# A minibinder for phosphopantetheine adenylyltransferase

The target was bacterial phosphopantetheine adenylyltransferase.

Target sequence: MKKKAVYAGTFDPFTNGHDDILKRALNLFDEVTVLVAVSPSKTPLFSAEQRVKMLEEHFKDDTQVRVDSWSGLLVDYAKKNNINTIIRGLRPTGDFEVEFQMASMNNKLYPEIETVFLMTEGQNYYISSSLIKEIYKHDGDVSEFVPAVINKWLVKA

Starting binder sequence: MWVGDIEIRVLPPIPPGRVKVRRRGVRITSDRMVMTFVLPEEDVPEFVRRLRRAQREYLRRKAQ

Modelled complex:
Amino acid sequence: MKKKAVYAGTFDPFTNGHDDILKRALNLFDEVTVLVAVSPSKTPLFSAEQRVKMLEEHFKDDTQVRVDSWSGLLVDYAKKNNINTIIRGLRPTGDFEVEFQMASMNNKLYPEIETVFLMTEGQNYYISSSLIKEIYKHDGDVSEFVPAVINKWLVKA
Amino acid sequence: MWVGDIEIRVLPPIPPGRVKVRRRGVRITSDRMVMTFVLPEEDVPEFVRRLRRAQREYLRRKAQ
């Protein structure tokens, strides 16, 4: 039976940290959906459509990866698409209480859901979209923190 | 809020695939959740100690 998972995030932009988590997830799952979360409360650097296009380009040769966007609850997407696993990246300093609370809430909404946490490691520890946006807004070079395709989009903007 | 009556299970080693560091899952199961933490094998003992300490603290508070 094909093991499917969903990895959701704003991905604005998608970073080498996100890419590392996804590649490790592909060791565990036959198919992973990279799901661009659409949030009305944020002003993104790129539109949801642009973020999907970047990711489709980046993963064009990865037959195990699907890219999509979603503006509702993550568990509703998972349920609609017959996905029983949510992937989350977790920093070693992460608050287990918050993660337990979220997992319990998701389970209440979708009893078949399981959460798999992949620990962030090494240099990717410090890579966040917020940090990258700050560097970018001050005309800094972010090429070492993002995949080549994403950097190409950032240079054109 | 917290760990509660959970079962903590260390899963068999995960084949490394493309990554060099051997990893294992630590699965937490309760009546309200199923969570798996995937981390480097060398980090598992300390991670499990943290979870078990948290569980003991919860059970102590609940008994009060």

Every binding outcome here was judged from a predicted structure, so structures and outcomes alike were computed rather than measured.

## The binder's helix and fourth strand

The first candidate carried p.Arg50Gln, and scoring of its predicted complex placed it level with the starting design. Arg50, in the binder's helix, had rested against target Phe96, whereas the shorter glutamine found no stable partner. A hydrogen bond from binder Thr36 to target Glu114 also disappeared. Neither contact seemed essential, and the starting design remained the current lead.

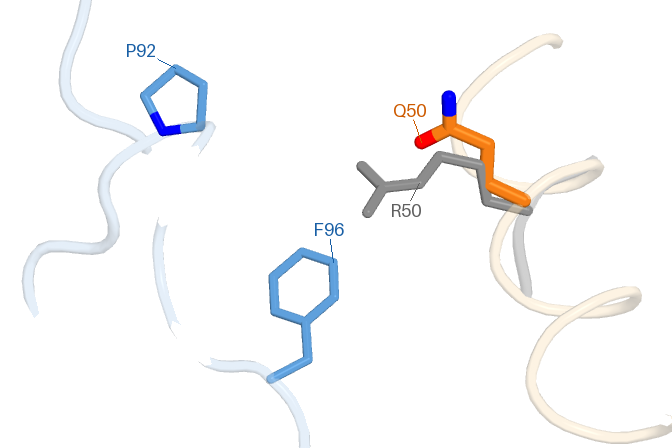
The p.Arg50Gln site, with the old side chain in gray, the new one in orange, and target Pro92 and Phe96 in blue. In every panel, a dashed line is a polar contact in that particular model; the text counts only contacts that most of the models share.

Our model suggested that p.Met33Phe enhanced recognition of the target. Met33, in the binder's fourth strand, had touched target Phe100, while phenylalanine lay against target Ala103 and Ser104. A broad, rigid ring plausibly covered these small helical residues better than a flexible chain could. The bond from binder Thr36 to target Glu114 was again lost, but this candidate became the current lead.

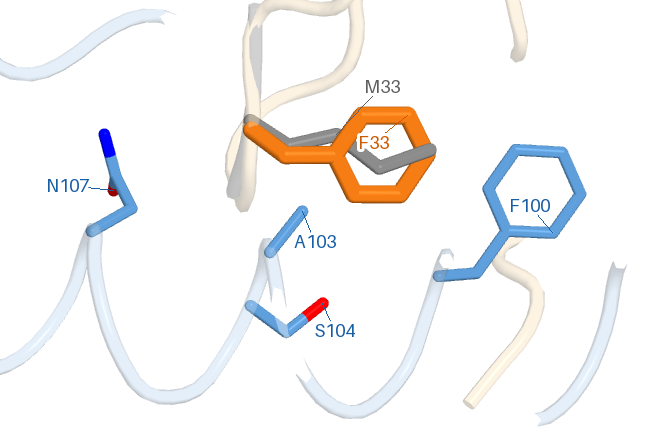
The p.Met33Phe site with target Phe100, Ala103, Ser104 and Asn107.

## The loop before the fourth strand

In the p.Arg32His variant, the predicted interaction with the target was preserved. Arginine in this binder loop had only grazed target Ala103, Ser104 and Asn107, and histidine did the same. Arginine's length and full positive charge were apparently unnecessary here. The mutation was not carried forward.

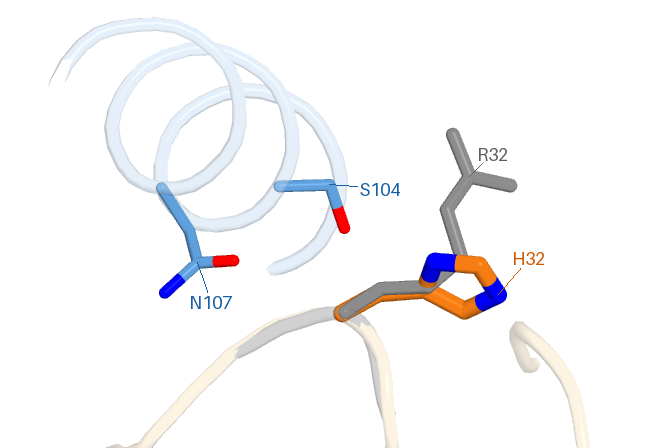
The p.Arg32His site with target Ser104 and Asn107.

Compared with the current lead, the binder carrying p.Phe33Pro showed a large loss of predicted affinity. Phe33, just past the loop, had covered target Ala103 and Ser104; with proline, the binder could not be placed reliably. Proline lacks both the aromatic surface and a backbone NH, so it may have removed packing and distorted the strand at once. Phe33 was kept.

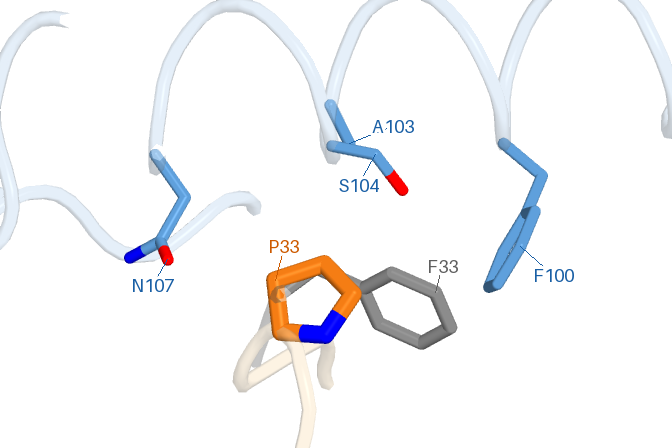
The p.Phe33Pro site with target Phe100, Ala103, Ser104 and Asn107.

The mutation p.Arg32Pro appeared highly detrimental to modelled binding and was set aside. No dependable binding arrangement emerged, although binder Arg32 had only brushed target Ala103, Ser104 and Asn107. Such faint contacts could hardly explain the drop. More likely, proline's restricted backbone angles prevented the loop from leading properly into the strand.

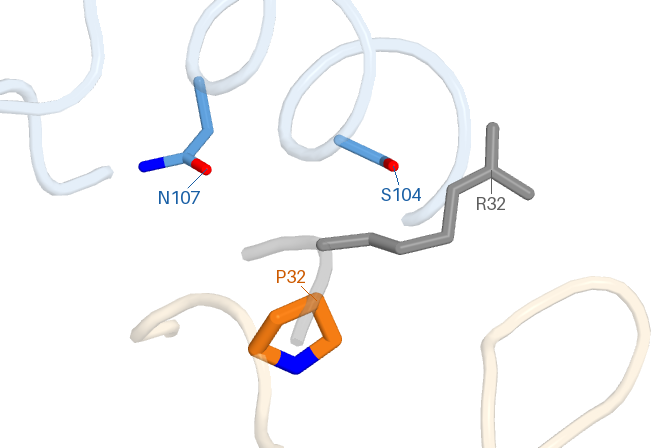
The p.Arg32Pro site with target Ser104 and Asn107.

Scoring placed p.Arg32Met below the current lead in predicted binding, a milder setback than proline. Arginine's glancing contacts gave way to a complex of uncertain geometry. Since histidine had been tolerated, this binder loop position may prefer a polar side chain, though the contacts did not establish that. Arg32 stayed.

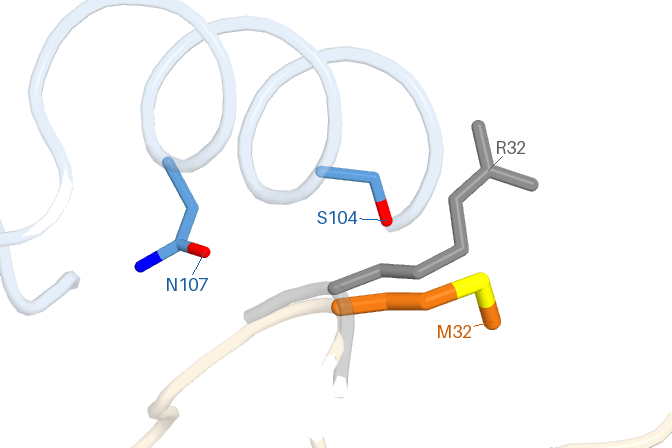
The p.Arg32Met site with target Ser104 and Asn107.

## Along the binder's helix

Our model suggested that p.Arg50Ala did not appreciably affect recognition of the target. In the current lead, Arg50 no longer held a consistent target contact, and alanine made none either. As with glutamine, the long charged side chain seemed dispensable in this background. The current lead was unchanged.

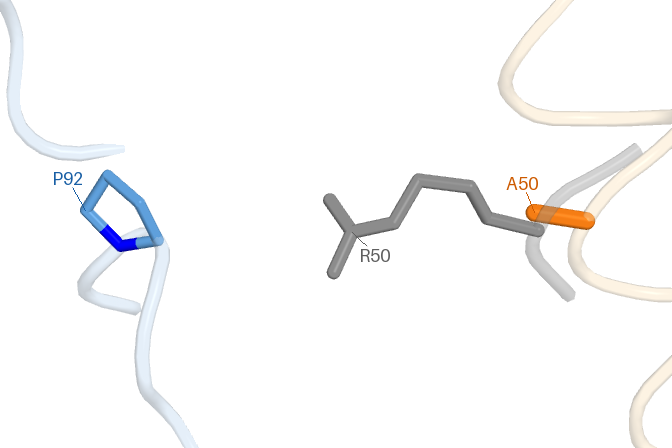
The p.Arg50Ala site with target Pro92.

In the p.Arg61Gly variant, the computed interaction was preserved. Neither residue, near the end of the binder's helix, engaged the target steadily. Elsewhere, binder Arg18 gained a hydrogen bond to target Gln64, and binder Arg50 settled against target Phe96. These extra contacts brought no clear advantage, and the mutation was not adopted.

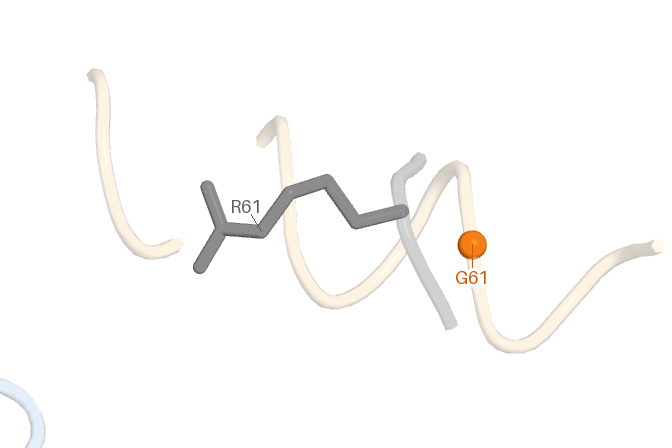
The p.Arg61Gly site, with the old binder laid onto the new pose and no target residue near enough to draw.

## The strands and their connecting loops

Relative to the current lead, the binder carrying p.Phe33Asn showed a loss of predicted affinity and was dropped. The ring that had covered target Ala103 and Ser104 was gone, and the binder's placement became uncertain. Together with methionine and proline, this small polar replacement suggested that binder position 33 suited a large hydrophobic side chain on a regular strand backbone.

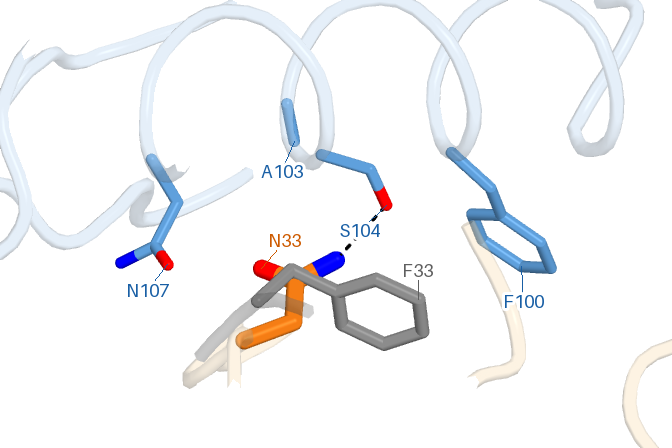
The p.Phe33Asn site with target Phe100, Ala103, Ser104 and Asn107.

The mutation p.Met35Leu appeared strongly detrimental to predicted binding. Met35, in the binder's fourth strand, had nestled among target Glu99, Phe100, Ala103 and Phe117, but leucine yielded no trustworthy complex. Both residues are hydrophobic, so shape was the likely issue: unbranched methionine can bend into spaces that a forked side chain cannot. Met35 was retained.

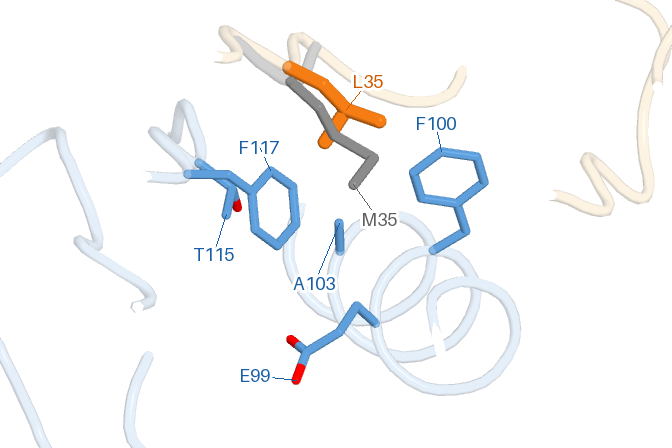
The p.Met35Leu site with target Glu99, Phe100, Ala103, Thr115 and Phe117.

Scoring put p.Arg27Tyr far below the current lead in modelled binding. Arg27, in the binder's third strand, had formed a salt bridge with target Glu114, and with tyrosine the binder found no convincing position. A neutral ring cannot replace that charge pairing, which may have helped align the two proteins. Arg27 was kept.

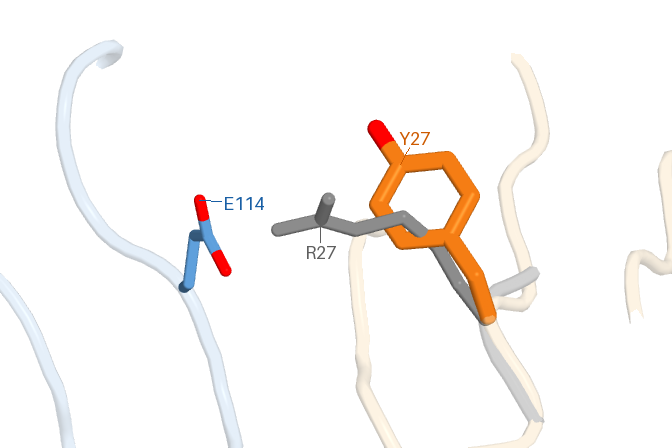
The p.Arg27Tyr variant laid onto the earlier design's pose, with target Glu114.

Our model suggested that p.Asp31Glu left recognition of the target about the same. Both acidic residues in this binder loop only skimmed target Asn107, so the longer chain apparently reached nothing useful. Binder Arg50 regained its contact with target Phe96, again without clear benefit. The current lead stood.

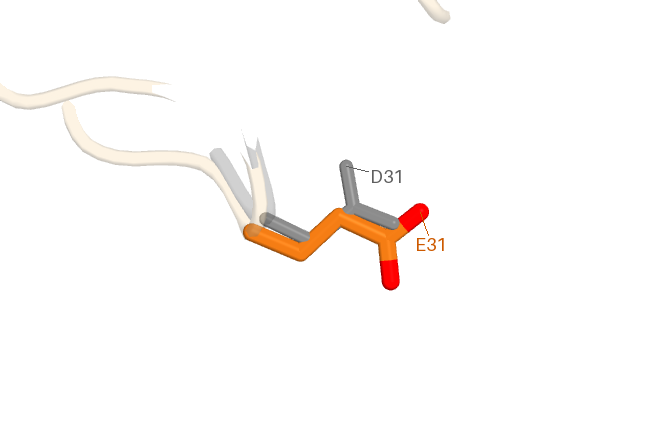
The p.Asp31Glu site, with no target residue near enough to draw.

In the p.Thr36Lys variant, the predicted interaction was greatly weakened. Binder Thr36 had made backbone hydrogen bonds with target Thr115 and Phe117, joining the fourth strand to the target's sheet; the variant had no well-defined placement. Lysine has the same backbone groups, but β-branched threonine favors an extended strand and may have held those groups in register. Thr36 stayed.

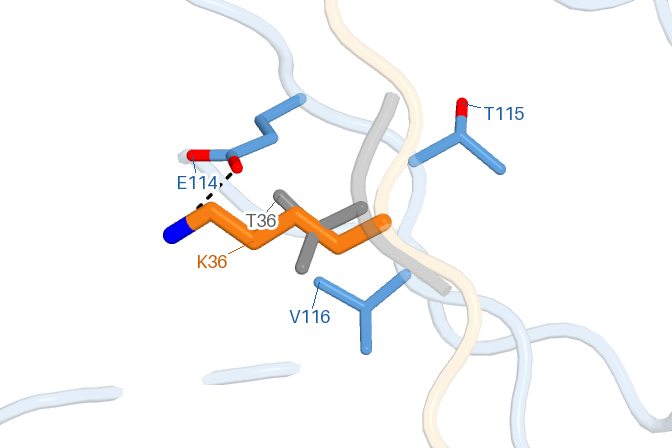
The p.Thr36Lys site with target Glu114, Thr115 and Val116.

Compared with the current lead, the binder carrying p.Ile14Leu showed essentially no change in predicted affinity. Isoleucine and leucine in this binder loop both leaned on target Leu28, suggesting a hydrophobic contact that was indifferent to where the side chain branched. The mutation was not carried forward.

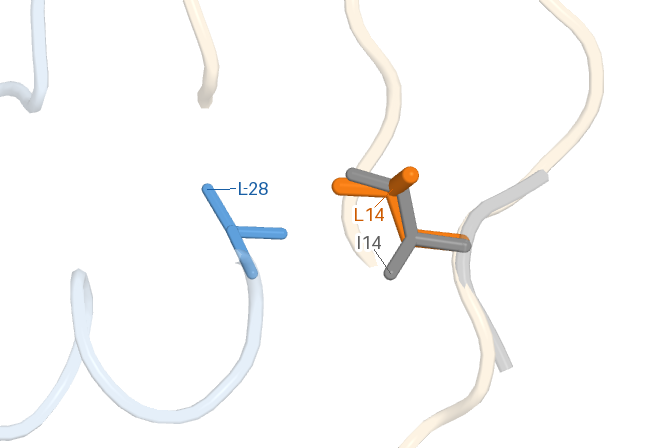
The p.Ile14Leu site with target Leu28.

The mutation p.Met35Arg appeared severely detrimental to computed binding and was discarded. Methionine's fit among target Glu99, Phe100, Ala103 and Phe117 gave way to an unresolved arrangement. Despite the nearby glutamate, this mostly nonpolar site probably could not house a larger, charged group. Like leucine, arginine pointed to a need for a slender hydrophobic chain.

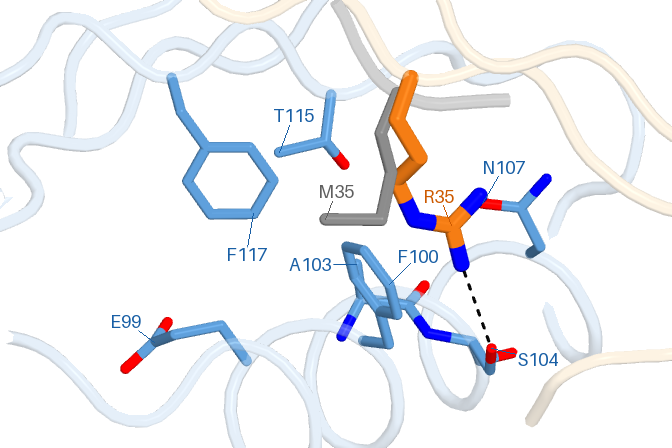
The p.Met35Arg site with target residues including Glu99, Phe100, Ala103 and Phe117.

## The helix and the surroundings of target Phe100

Scoring placed p.Arg52Ala far above the current lead in predicted binding. Neither residue at this binder helix position held a target contact, although binder Ile6 newly met target Phe100. That alone did not readily explain so large a gain. Alanine favors helices and may have helped the binder's own fold settle. This candidate, which also carried Phe33, became the current lead.

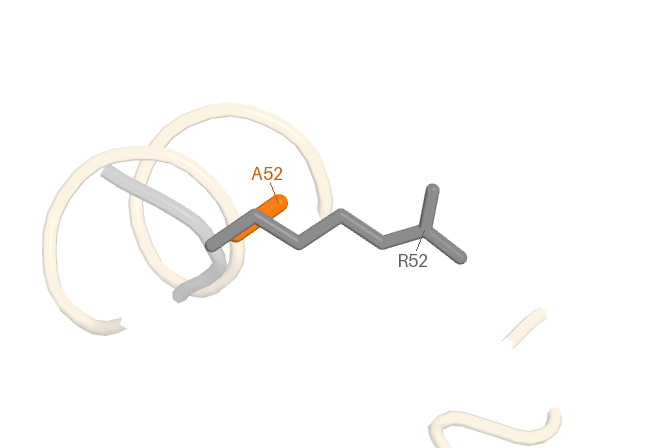
The p.Arg52Ala site, with no target residue near enough to draw.

Our model suggested that p.Gln55Leu greatly enhanced recognition of the target. Gln55 in the binder's helix had scarcely reached target Phe100, whereas leucine packed against it. Binder Ala54 and Tyr58 also gained contact with that ring, while binder Ile6 lost it. Replacing a polar amide with a hydrocarbon probably let this face of the helix close over the aromatic side chain. The candidate became the current lead.

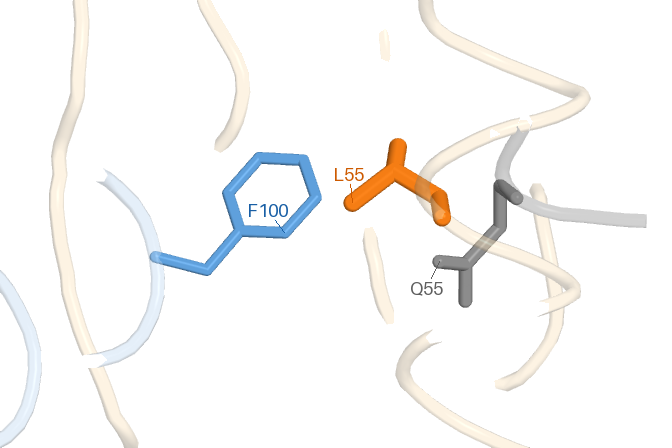
The p.Gln55Leu site with target Phe100.

In the p.Ile28Ala variant, the modelled interaction was preserved. Ile28, in the binder's third strand, had touched target Phe100, and alanine made no lasting contact. Binder Phe33 also lost contact with target Phe100, as did binder Met35 with target Glu99. The helix may have covered Phe100 well enough to compensate. The mutation was not adopted.

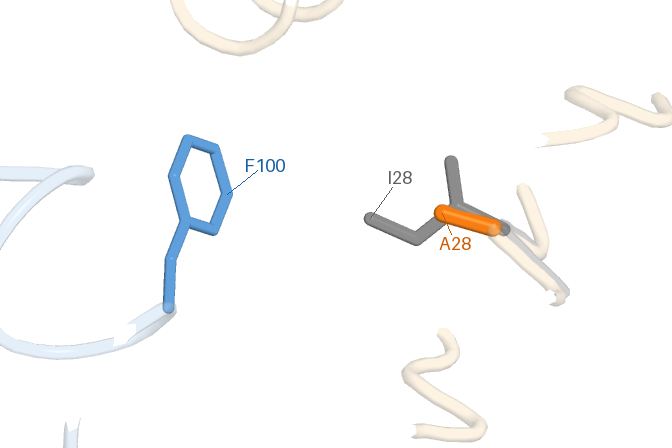
The p.Ile28Ala site with target Phe100.

## The whole interface

The best design overall combined p.Met33Phe, p.Arg52Ala and p.Gln55Leu. It ranked far above the start in predicted binding, and its interface was modelled with confidence.

Final binder sequence: MWVGDIEIRVLPPIPPGRVKVRRRGVRITSDRFVMTFVLPEEDVPEFVRRLARALREYLRRKAQ

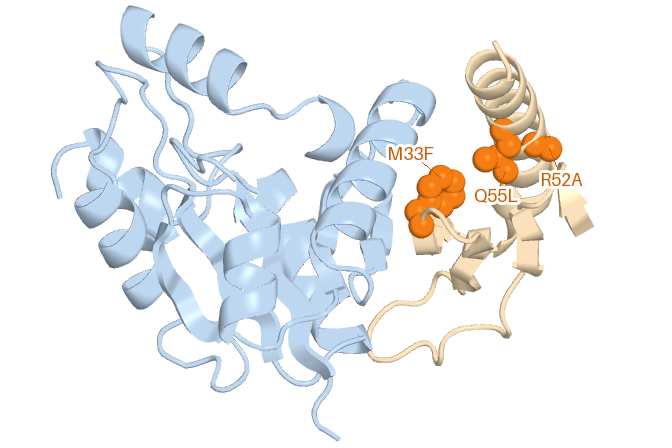
The final complex, with the target in pale blue, the binder in pale orange and the side chains that differ from the start as orange spheres.

The predictions favored a binder that extended the target's sheet. Binder Val34, Thr36 and Val38 paired through their backbones with target Thr115, Phe117 and Met119, and threonine suited position 36 far better than lysine. On the same strand, the preferred side chains were an aromatic ring at 33, over target Phe100, Ala103 and Ser104, and a flexible methionine at 35. Binder Phe37, which was never varied, lay against target Leu90, Phe96 and Phe117.

They also favored a hydrophobic helix face over target Phe96 and Phe100, formed by binder Phe47, Leu51, Ala54, Leu55 and Tyr58. Of these, only Leu55 was tested directly, while alanine at 52 seemed to help indirectly. In the final complex, binder Arg50 hydrogen-bonded to the backbone of target Pro92, and binder Arg61 formed a salt bridge with target Glu97, although both had been replaceable in earlier backgrounds. Binder positions 14, 28 and 31 tolerated the changes tried.

The predictions argued against proline at binder positions 32 and 33, methionine at 32, a small polar residue at 33, a branched or charged replacement at 35, lysine at 36, and tyrosine in place of Arg27. Overall, they favored an undistorted pairing strand, with closely fitting hydrophobic side chains gathered around target Phe100.